The target was a DUF5405 family protein from Serratia: MSYFARTAQGVACYRVDGRYLVTVKEKTYTLHEIRQAEMENVVVIALYSDPLELVSDLINHSLRRKKVNDIAGLIEETQRLANLCRSFIDGGKRAD

The starting binder was an antibody Fv (heavy and light chains marked H: and L:, each numbered sequentially; target residues carry no prefix): VH: DVQLQESGPSLVKPSQTLSLTCSVTGDSITRGLWSWIRKFPGNRLEYMGFVLYNGATLYNPSLKSRISITRDTSKNQYYLDLNSVTTEDTATYYCANESSGYWGQGTLVTVSA VL: DIVLTQSPATLSVTPGNSVSLSCRASQSVLDDLHWYQQKSHESPRLLIKYADELESGIPSRFSGSGSGTDFTLSINSVETEDFGMYFCQQVYGQNTTFGGGTKLEIK

Backbone model:
């Protein structure tokens, strides 16, 4: 099962991988970058109301950081990150 | 200059709650991500979980039903509670700001009758 | 969980010689792998981030290589201060995990 946490105030936290973290409060999604070996180890990238915009920006951020330069690399990274994001994307669809 | 220091009991009996404190100086726990990591005998490391700058927590799924990480921002301290311990929880416990490279010195906690 | 297998478990070396430490992942972790050193009675210290990026303040005799499932930490001309435990950590998956460690000891 994916990592999953929340506070008593209803803020859910999802680790996408070791670089990206998403928190969710009242349908506001916040994308964070975890910065290895820096004093400010968690940085807010942006806030979103549409979680798919968050996923798109997360993937683009990772592609730029890794300097991906071919189609195979783009497909691989996009599929990896999209699949890891399913826990906070698909979780709302199973409210039953 | 950031420093983290673990404190708490070195001996806990099975079925009790293991409770540790991390005291942080040189930075505020209202910024960043603050973790607990443990090392078992035989040198196996396990990531336990963290508390985030906004109070959100994330726990290793293997510990989710037993672990609680809390904080007191006025004391600049954060805490580990691990319920229902067994001898398999004997380990050296570290508090860490892992991605910044700052770790406490570690505290050995032995779970024994 | 992604399992990281480090080998050898113990490596004995005479100071001045060079060594290589292996970390193998049970599935691809791309380059999302870090290396730590832990000396006796000390906390872990980050050496290499993201497979091959040397951390600031770490001597240049340390280097990392690899991607996917096979990773190597290399130490050129081992110094007496380098003896201790070495751990790899993957940050590719949601559940970050560590290898079992390699003990580097004086021969």

All structures and mutation effects described here came from computational prediction, and none was measured.

## Candidate 1: a glutamine in CDR-H2

H:Tyr53Gln appeared to have no effect on predicted binding. The tyrosine had hydrogen-bonded to His32 and rested against both His32 and Val42. Glutamine gave up His32 but stayed against Val42 and bonded to its backbone, plausibly an even trade. The starting design remained the parent, the best design so far and the base for the next candidate.

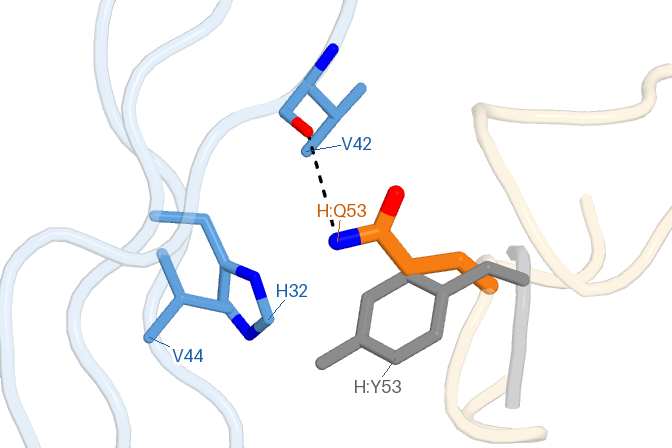
H:Tyr53Gln near His32, Val42 and Val44, with the old side chain gray, the new one orange and target residues blue. These views use one predicted model apiece and draw its polar contacts as dashes; the description keeps to bonds found in a majority of the models.

## Candidate 2: mutations in three loops

The binder bearing H:Leu52Lys/H:Ser99Ala/L:Leu30Pro was predicted to stick far worse than the parent. H:Leu52 had covered Leu21 and Val42, H:Ser99 had hydrogen-bonded to Asn41, and L:Leu30 had leaned on Arg80. A charged lysine would suit that greasy patch poorly, but the mutant could not be placed reliably, so the cause stayed uncertain.

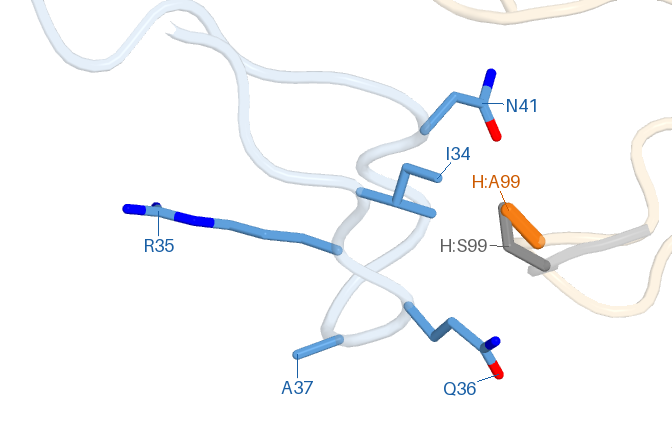
H:Ser99Ala beside the target's Ile34, Gln36, Ala37 and Asn41.

## Candidate 3: a threonine in CDR-H3

With H:Ser99Thr in place, the modelled target was engaged about as well as by the parent. Threonine retains a hydroxyl, and it preserved the hydrogen bond to Asn41 and the backbone pairing with Ala37. It also reached Ile34, without evident benefit, and was not kept.

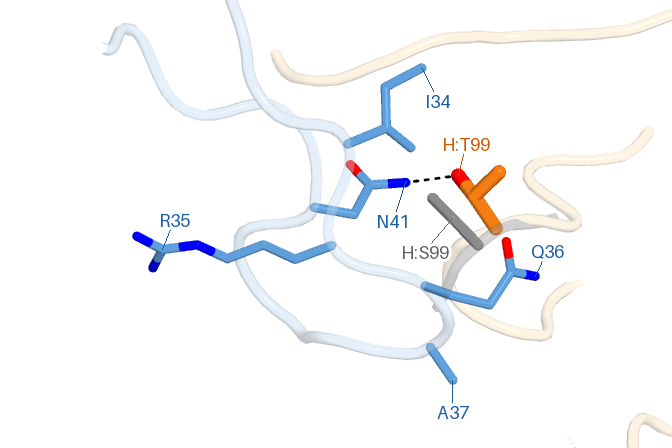
H:Ser99Thr with Ile34, Gln36, Ala37 and Asn41 of the target.

## Candidate 4: both second CDRs

H:Phe50Pro/H:Leu52Asn/L:Tyr50Phe appeared to impair predicted binding severely. In the parent, the two heavy-chain residues lay over Cys13, Leu21 and Val42, while L:Tyr50 met Arg19 and Gln36. No trustworthy arrangement emerged for the mutant. Lost hydrophobic cover or a backbone disturbed by proline are both reasonable suspects.

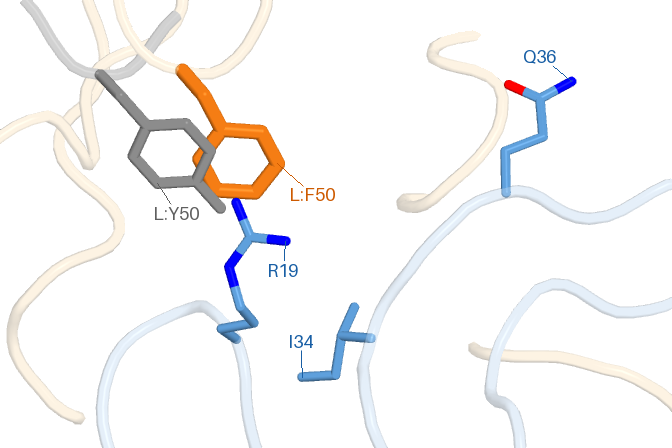
L:Tyr50Phe near the target's Arg19, Ile34 and Gln36.

## Candidate 5: both third CDRs

The binder bearing H:Ser99Pro/H:Ser100Leu/L:Thr96Pro was expected to hold the target about as well as the parent. The serines' hydrogen bonds to Ala37, Glu38 and Asn41 gave way to packing against Ile34 and Asn41, while L:Pro96, like the threonine, only grazed Arg15. Those bonds therefore seemed replaceable, and the parent stayed.

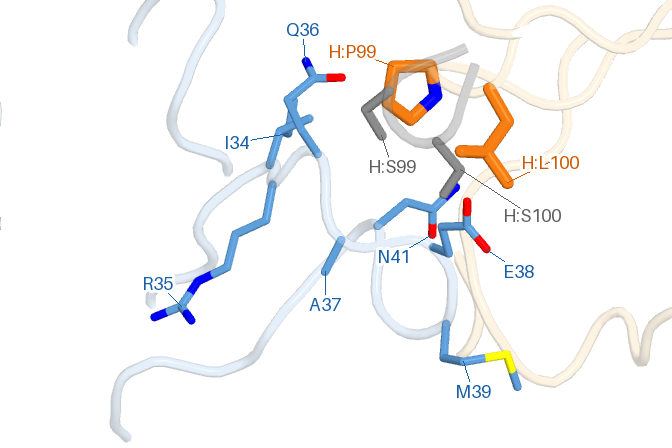
H:Ser99Pro/H:Ser100Leu along the target stretch from Ile34 to Asn41.

## Candidate 6: an aspartate out, an aspartate in

With H:Asp27Ser/H:Phe50Asp/L:Gln94His in place, predicted engagement was worse than the parent's. H:Asp50 formed a salt bridge with Arg15 but abandoned the phenylalanine's contacts with Cys13 and Leu21. L:His94 kept a bond to the Arg15 backbone and added Tyr3, Val16 and Leu84 as neighbors, while H:Ser27 stayed peripheral. The new contacts may not have repaid the cost of putting a charge on a hydrophobic surface.

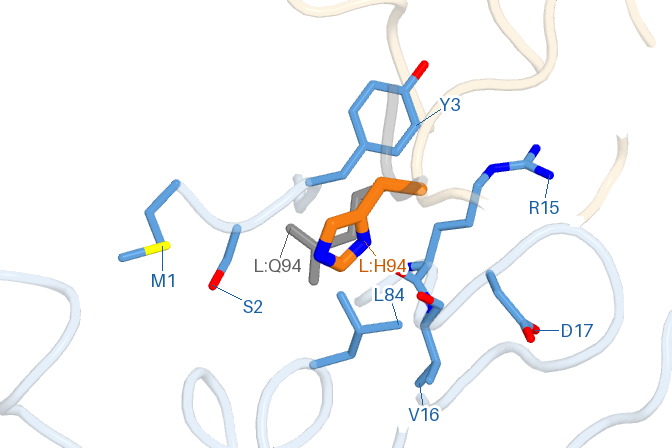
L:Gln94His among the target's Tyr3, Arg15, Val16 and Leu84.

## Candidate 7: a valine and two glutamines

H:Ser99Val/L:Asp32Gln/L:Tyr50Gln appeared to leave computed binding unchanged. Valine kept the backbone pairing with Ala37, which needs no hydroxyl. L:Gln32 lay against Arg19 in place of a salt bridge, and L:Gln50 lost most of the tyrosine's contact. H:Ser100 gained a bond to Asn41, but the contacts did not fully explain why the losses cost so little.

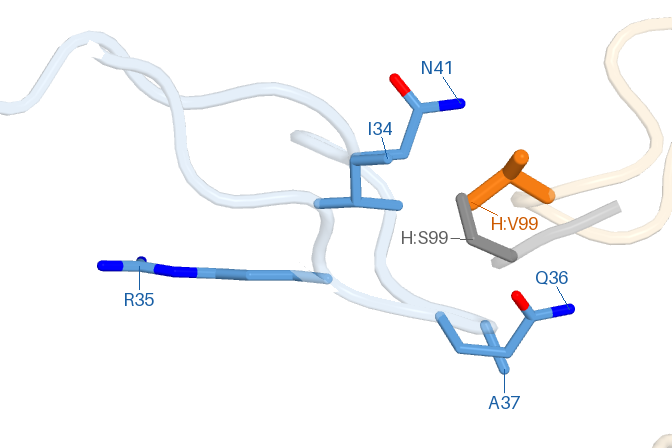
H:Ser99Val next to Gln36, Ala37 and Asn41 of the target.

## Candidate 8: the end of CDR-H3

The binder bearing H:Tyr102Leu was predicted to stick about as well as the parent. Neither side chain made lasting contact with the target, which probably explains the indifference.

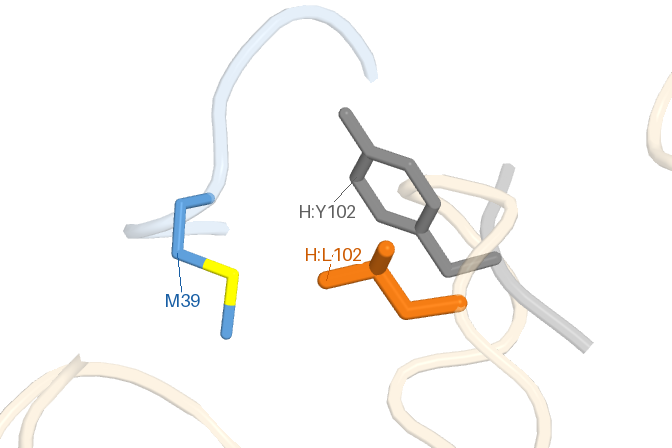
H:Tyr102Leu shown with the target's Met39.

## Candidate 9: a tryptophan in CDR-H2

With H:Thr57Trp in place, modelled engagement roughly matched the parent's. Threonine had skimmed Ala5, Arg6, Thr7 and Cys13, and tryptophan merely brushed Cys13. The large ring apparently found no surface to settle on here.

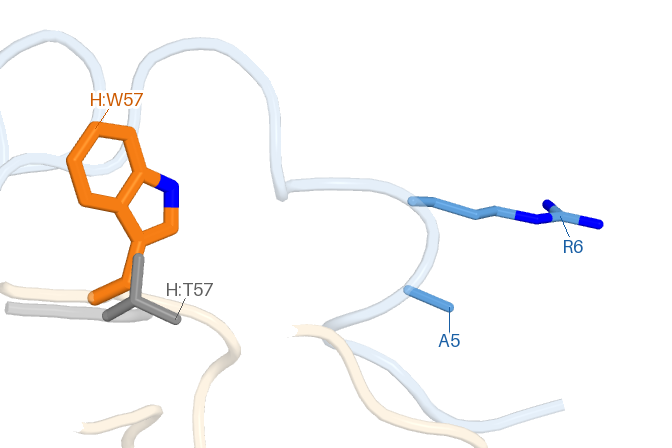
H:Thr57Trp near the target's Ala5 and Arg6.

## Candidate 10: a histidine in CDR-L2

L:Tyr50His appeared to make no difference to predicted binding. The smaller ring held on to Gln36 and let go of Arg19, suggesting that the tyrosine's contact with this arginine was dispensable.

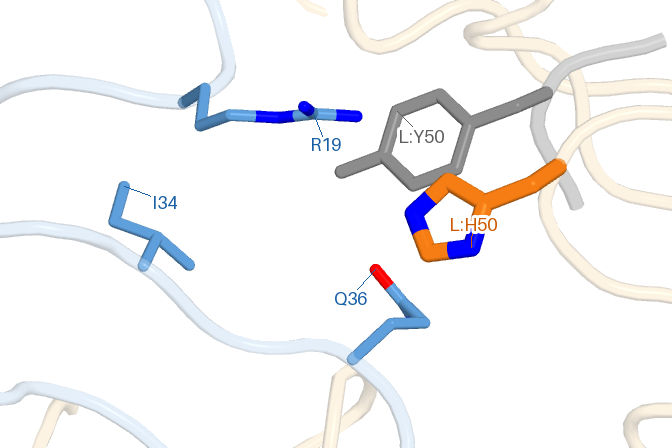
L:Tyr50His with Arg19, Ile34 and Gln36 of the target.

## Candidate 11: a serine in CDR-L1

The binder bearing L:His34Ser was computed to stick about as well as the parent, still the starting design. Histidine had touched and hydrogen-bonded to Gln36, which the short serine scarcely reached. Either that bond contributed little or shifts elsewhere made up for it.

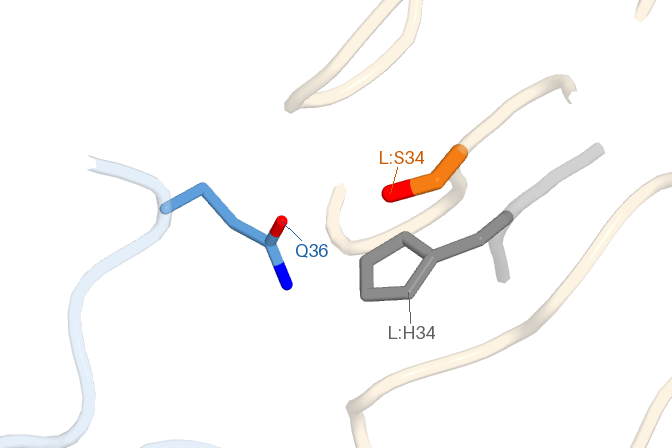
L:His34Ser beside the target's Gln36.

## Candidate 12: an aspartate in CDR-L1

With L:Leu30Asp in place, the target was predicted to be engaged better than by the parent. Leucine had simply rested against Arg80, whereas aspartate formed salt bridges with both Lys66 and Arg80. Matching these two positive helix residues probably outweighed the repulsion from nearby Asp17. This candidate became the parent.

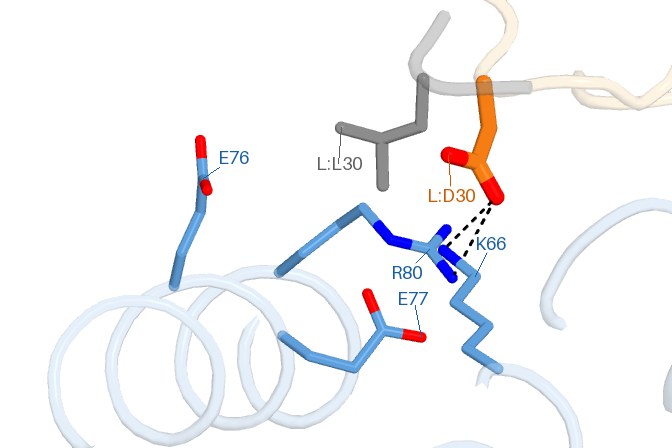
L:Leu30Asp with the target's Lys66, Glu76, Glu77 and Arg80.

## Candidate 13: isoleucine, leucine and histidine

H:Leu33Ile/H:Phe50Leu/L:Tyr50His appeared to have no effect on predicted binding relative to the new parent. H:Ile33 added Ile34 to the existing Val42 contact, H:Leu50 drew back from Cys13, and L:His50 kept Gly18 and Arg19 but lost Gln36 and a hydrogen bond. Small gains and losses may have cancelled, and none of the three was kept.

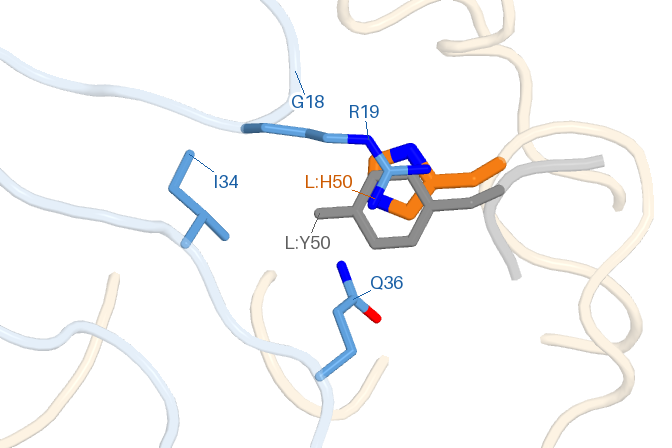
L:Tyr50His near Gly18, Arg19, Ile34 and Gln36 of the target.

## Candidate 14: three mutations in CDR-H2

The binder bearing H:Phe50Trp/H:Thr57Asn/H:Leu58Phe was expected to stick worse than the parent. H:Trp50 still met Cys13, H:Phe58 still met Tyr3, and H:Asn57 remained at the margin. The bulkier rings might have fitted less comfortably, but such similar contacts offered no clear explanation.

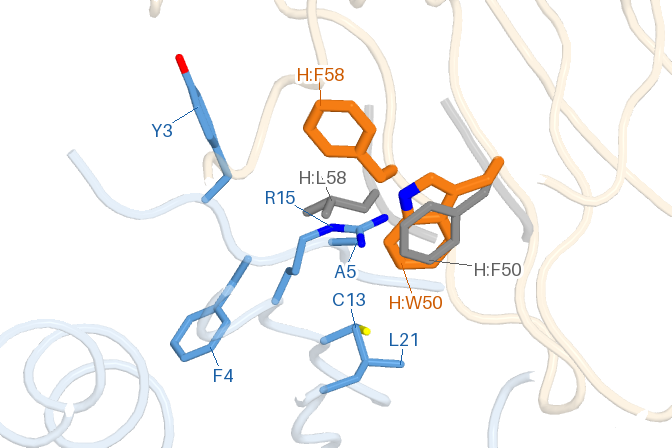
H:Phe50Trp/H:Leu58Phe with the target's Tyr3, Cys13, Arg15 and Leu21.

## Candidate 15: CDR-H1 and CDR-H3

With H:Gly32Ala/H:Leu33Asp/H:Asn97Asp in place, modelled engagement was far worse than the parent's. H:Leu33 had sat against Val42, H:Gly32 had only grazed it, and H:Asn97 had no consistent partner in this parent. The mutant's position on the target was too uncertain to read. Burying two new negative charges, one beside hydrophobic Val42, could have been costly.

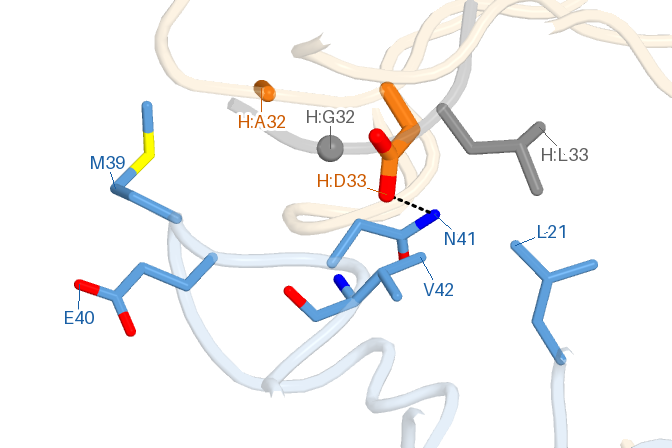
H:Gly32Ala/H:Leu33Asp near the target's Leu21, Glu40, Asn41 and Val42.

## Candidate 16: CDR-H2 and the light framework

H:Gly55Ala/H:Thr57Trp/L:Lys49Tyr appeared to improve predicted binding. H:Trp57 now lay against Arg6, a pairing that suits a broad aromatic ring, while H:Ala55 lost the glycine's faint contact with Thr7. L:Tyr49 stayed against Gln36 without the lysine's bond to its backbone, and the H:Ser99 backbone gained a bond to Gln36.

Since H:Thr57Trp alone had been neutral in the starting design, the gain probably came from its companions or from the combination. All three were carried into the new parent.

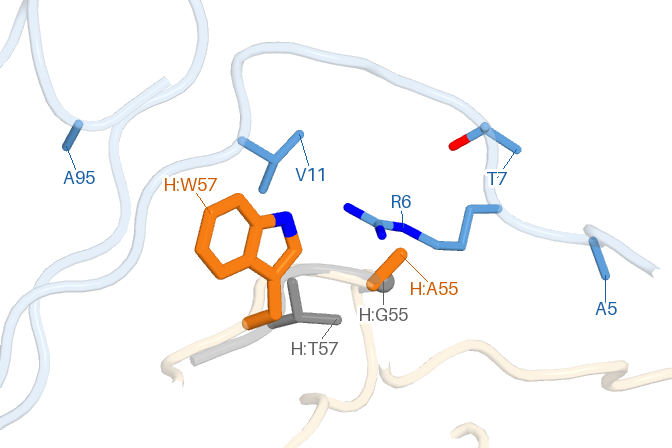
H:Gly55Ala/H:Thr57Trp with Ala5, Arg6, Thr7 and Val11 of the target.

## Candidate 17: CDR-H2 and CDR-L3

The binder bearing H:Leu52Ile/H:Tyr59Ala/L:Gly93Leu was predicted to hold the target less well than the parent. H:Ile52 kept Leu21 but lost Val42, and the other two positions made only glancing contacts before and after. Isoleucine's branching may have suited the patch less, though removing a tyrosine or a flexible glycine could also have altered the loops.

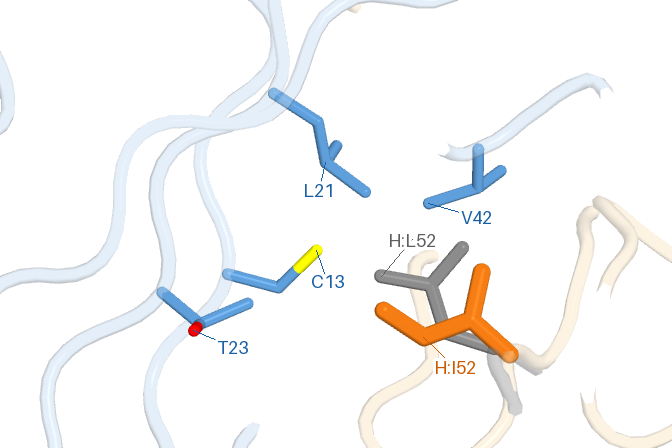
H:Leu52Ile beside the target's Cys13, Leu21, Thr23 and Val42.

## Candidate 18: two threonines and an aspartate

With H:Trp57Thr/H:Glu98Asp/H:Ser99Thr in place, computed engagement was about equal to the parent's. The restored H:Thr57 touched Thr7 instead of Arg6. H:Asp98 bonded to Gln36 through its backbone, and H:Thr99 added hydrogen bonds to Ala37 and Asn41. These may have offset the missing tryptophan, or the ring may have mattered little. The parent was retained.

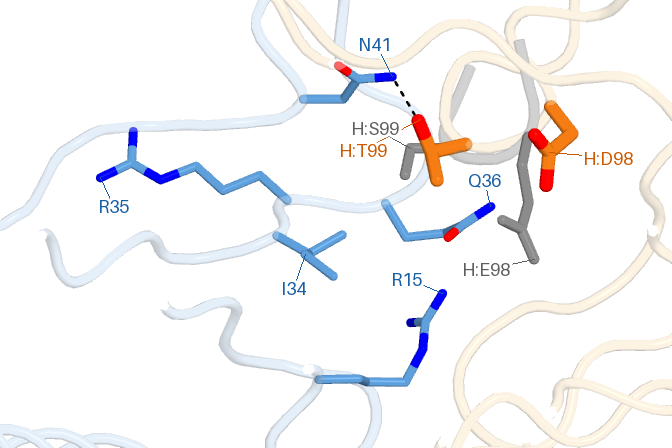
H:Glu98Asp/H:Ser99Thr with the target's Arg15, Ile34, Gln36 and Asn41.

## The final design and what the target wants

The best design was candidate 16, carrying H:Gly55Ala/H:Thr57Trp/L:Leu30Asp/L:Lys49Tyr. Its predicted binding was far better than that of the starting design, and its interface was modelled with confidence.

Final sequence: VH: DVQLQESGPSLVKPSQTLSLTCSVTGDSITRGLWSWIRKFPGNRLEYMGFVLYNAAWLYNPSLKSRISITRDTSKNQYYLDLNSVTTEDTATYYCANESSGYWGQGTLVTVSA VL: DIVLTQSPATLSVTPGNSVSLSCRASQSVDDDLHWYQQKSHESPRLLIYYADELESGIPSRFSGSGSGTDFTLSINSVETEDFGMYFCQQVYGQNTTFGGGTKLEIK

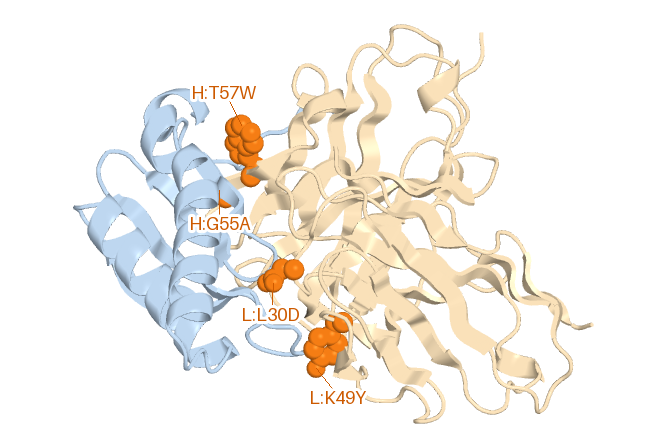
The whole final complex, with the target pale blue, the binder pale orange and the mutated side chains as orange spheres.

The predictions favored acidic CDR-L1 residues facing the target's basic side chains. The clearest case was L:Asp30, which bridged Lys66 and Arg80. L:Asp31 and L:Asp32 paired with Arg19, although glutamine was tolerated at the latter position in one combination.

On the heavy chain, they favored hydrophobic side chains at H:Leu33, H:Phe50 and H:Leu52, covering Cys13, Leu21 and Val42. Every candidate that put a charge at one of these positions or replaced H:Leu52 fared worse, though always alongside other mutations. H:Ala55, H:Trp57 and L:Tyr49 were favored as a set, with the two rings meeting Arg6 and Gln36.

H:Tyr53, H:Ser99, L:His34 and L:Tyr50 each accepted a substitution, so their exact contacts seemed negotiable. Overall, the predictions favored matching the charge of Lys66 and Arg80 while keeping the hydrophobic patch covered, and avoiding charges, proline or major reshaping in the residues that cover it.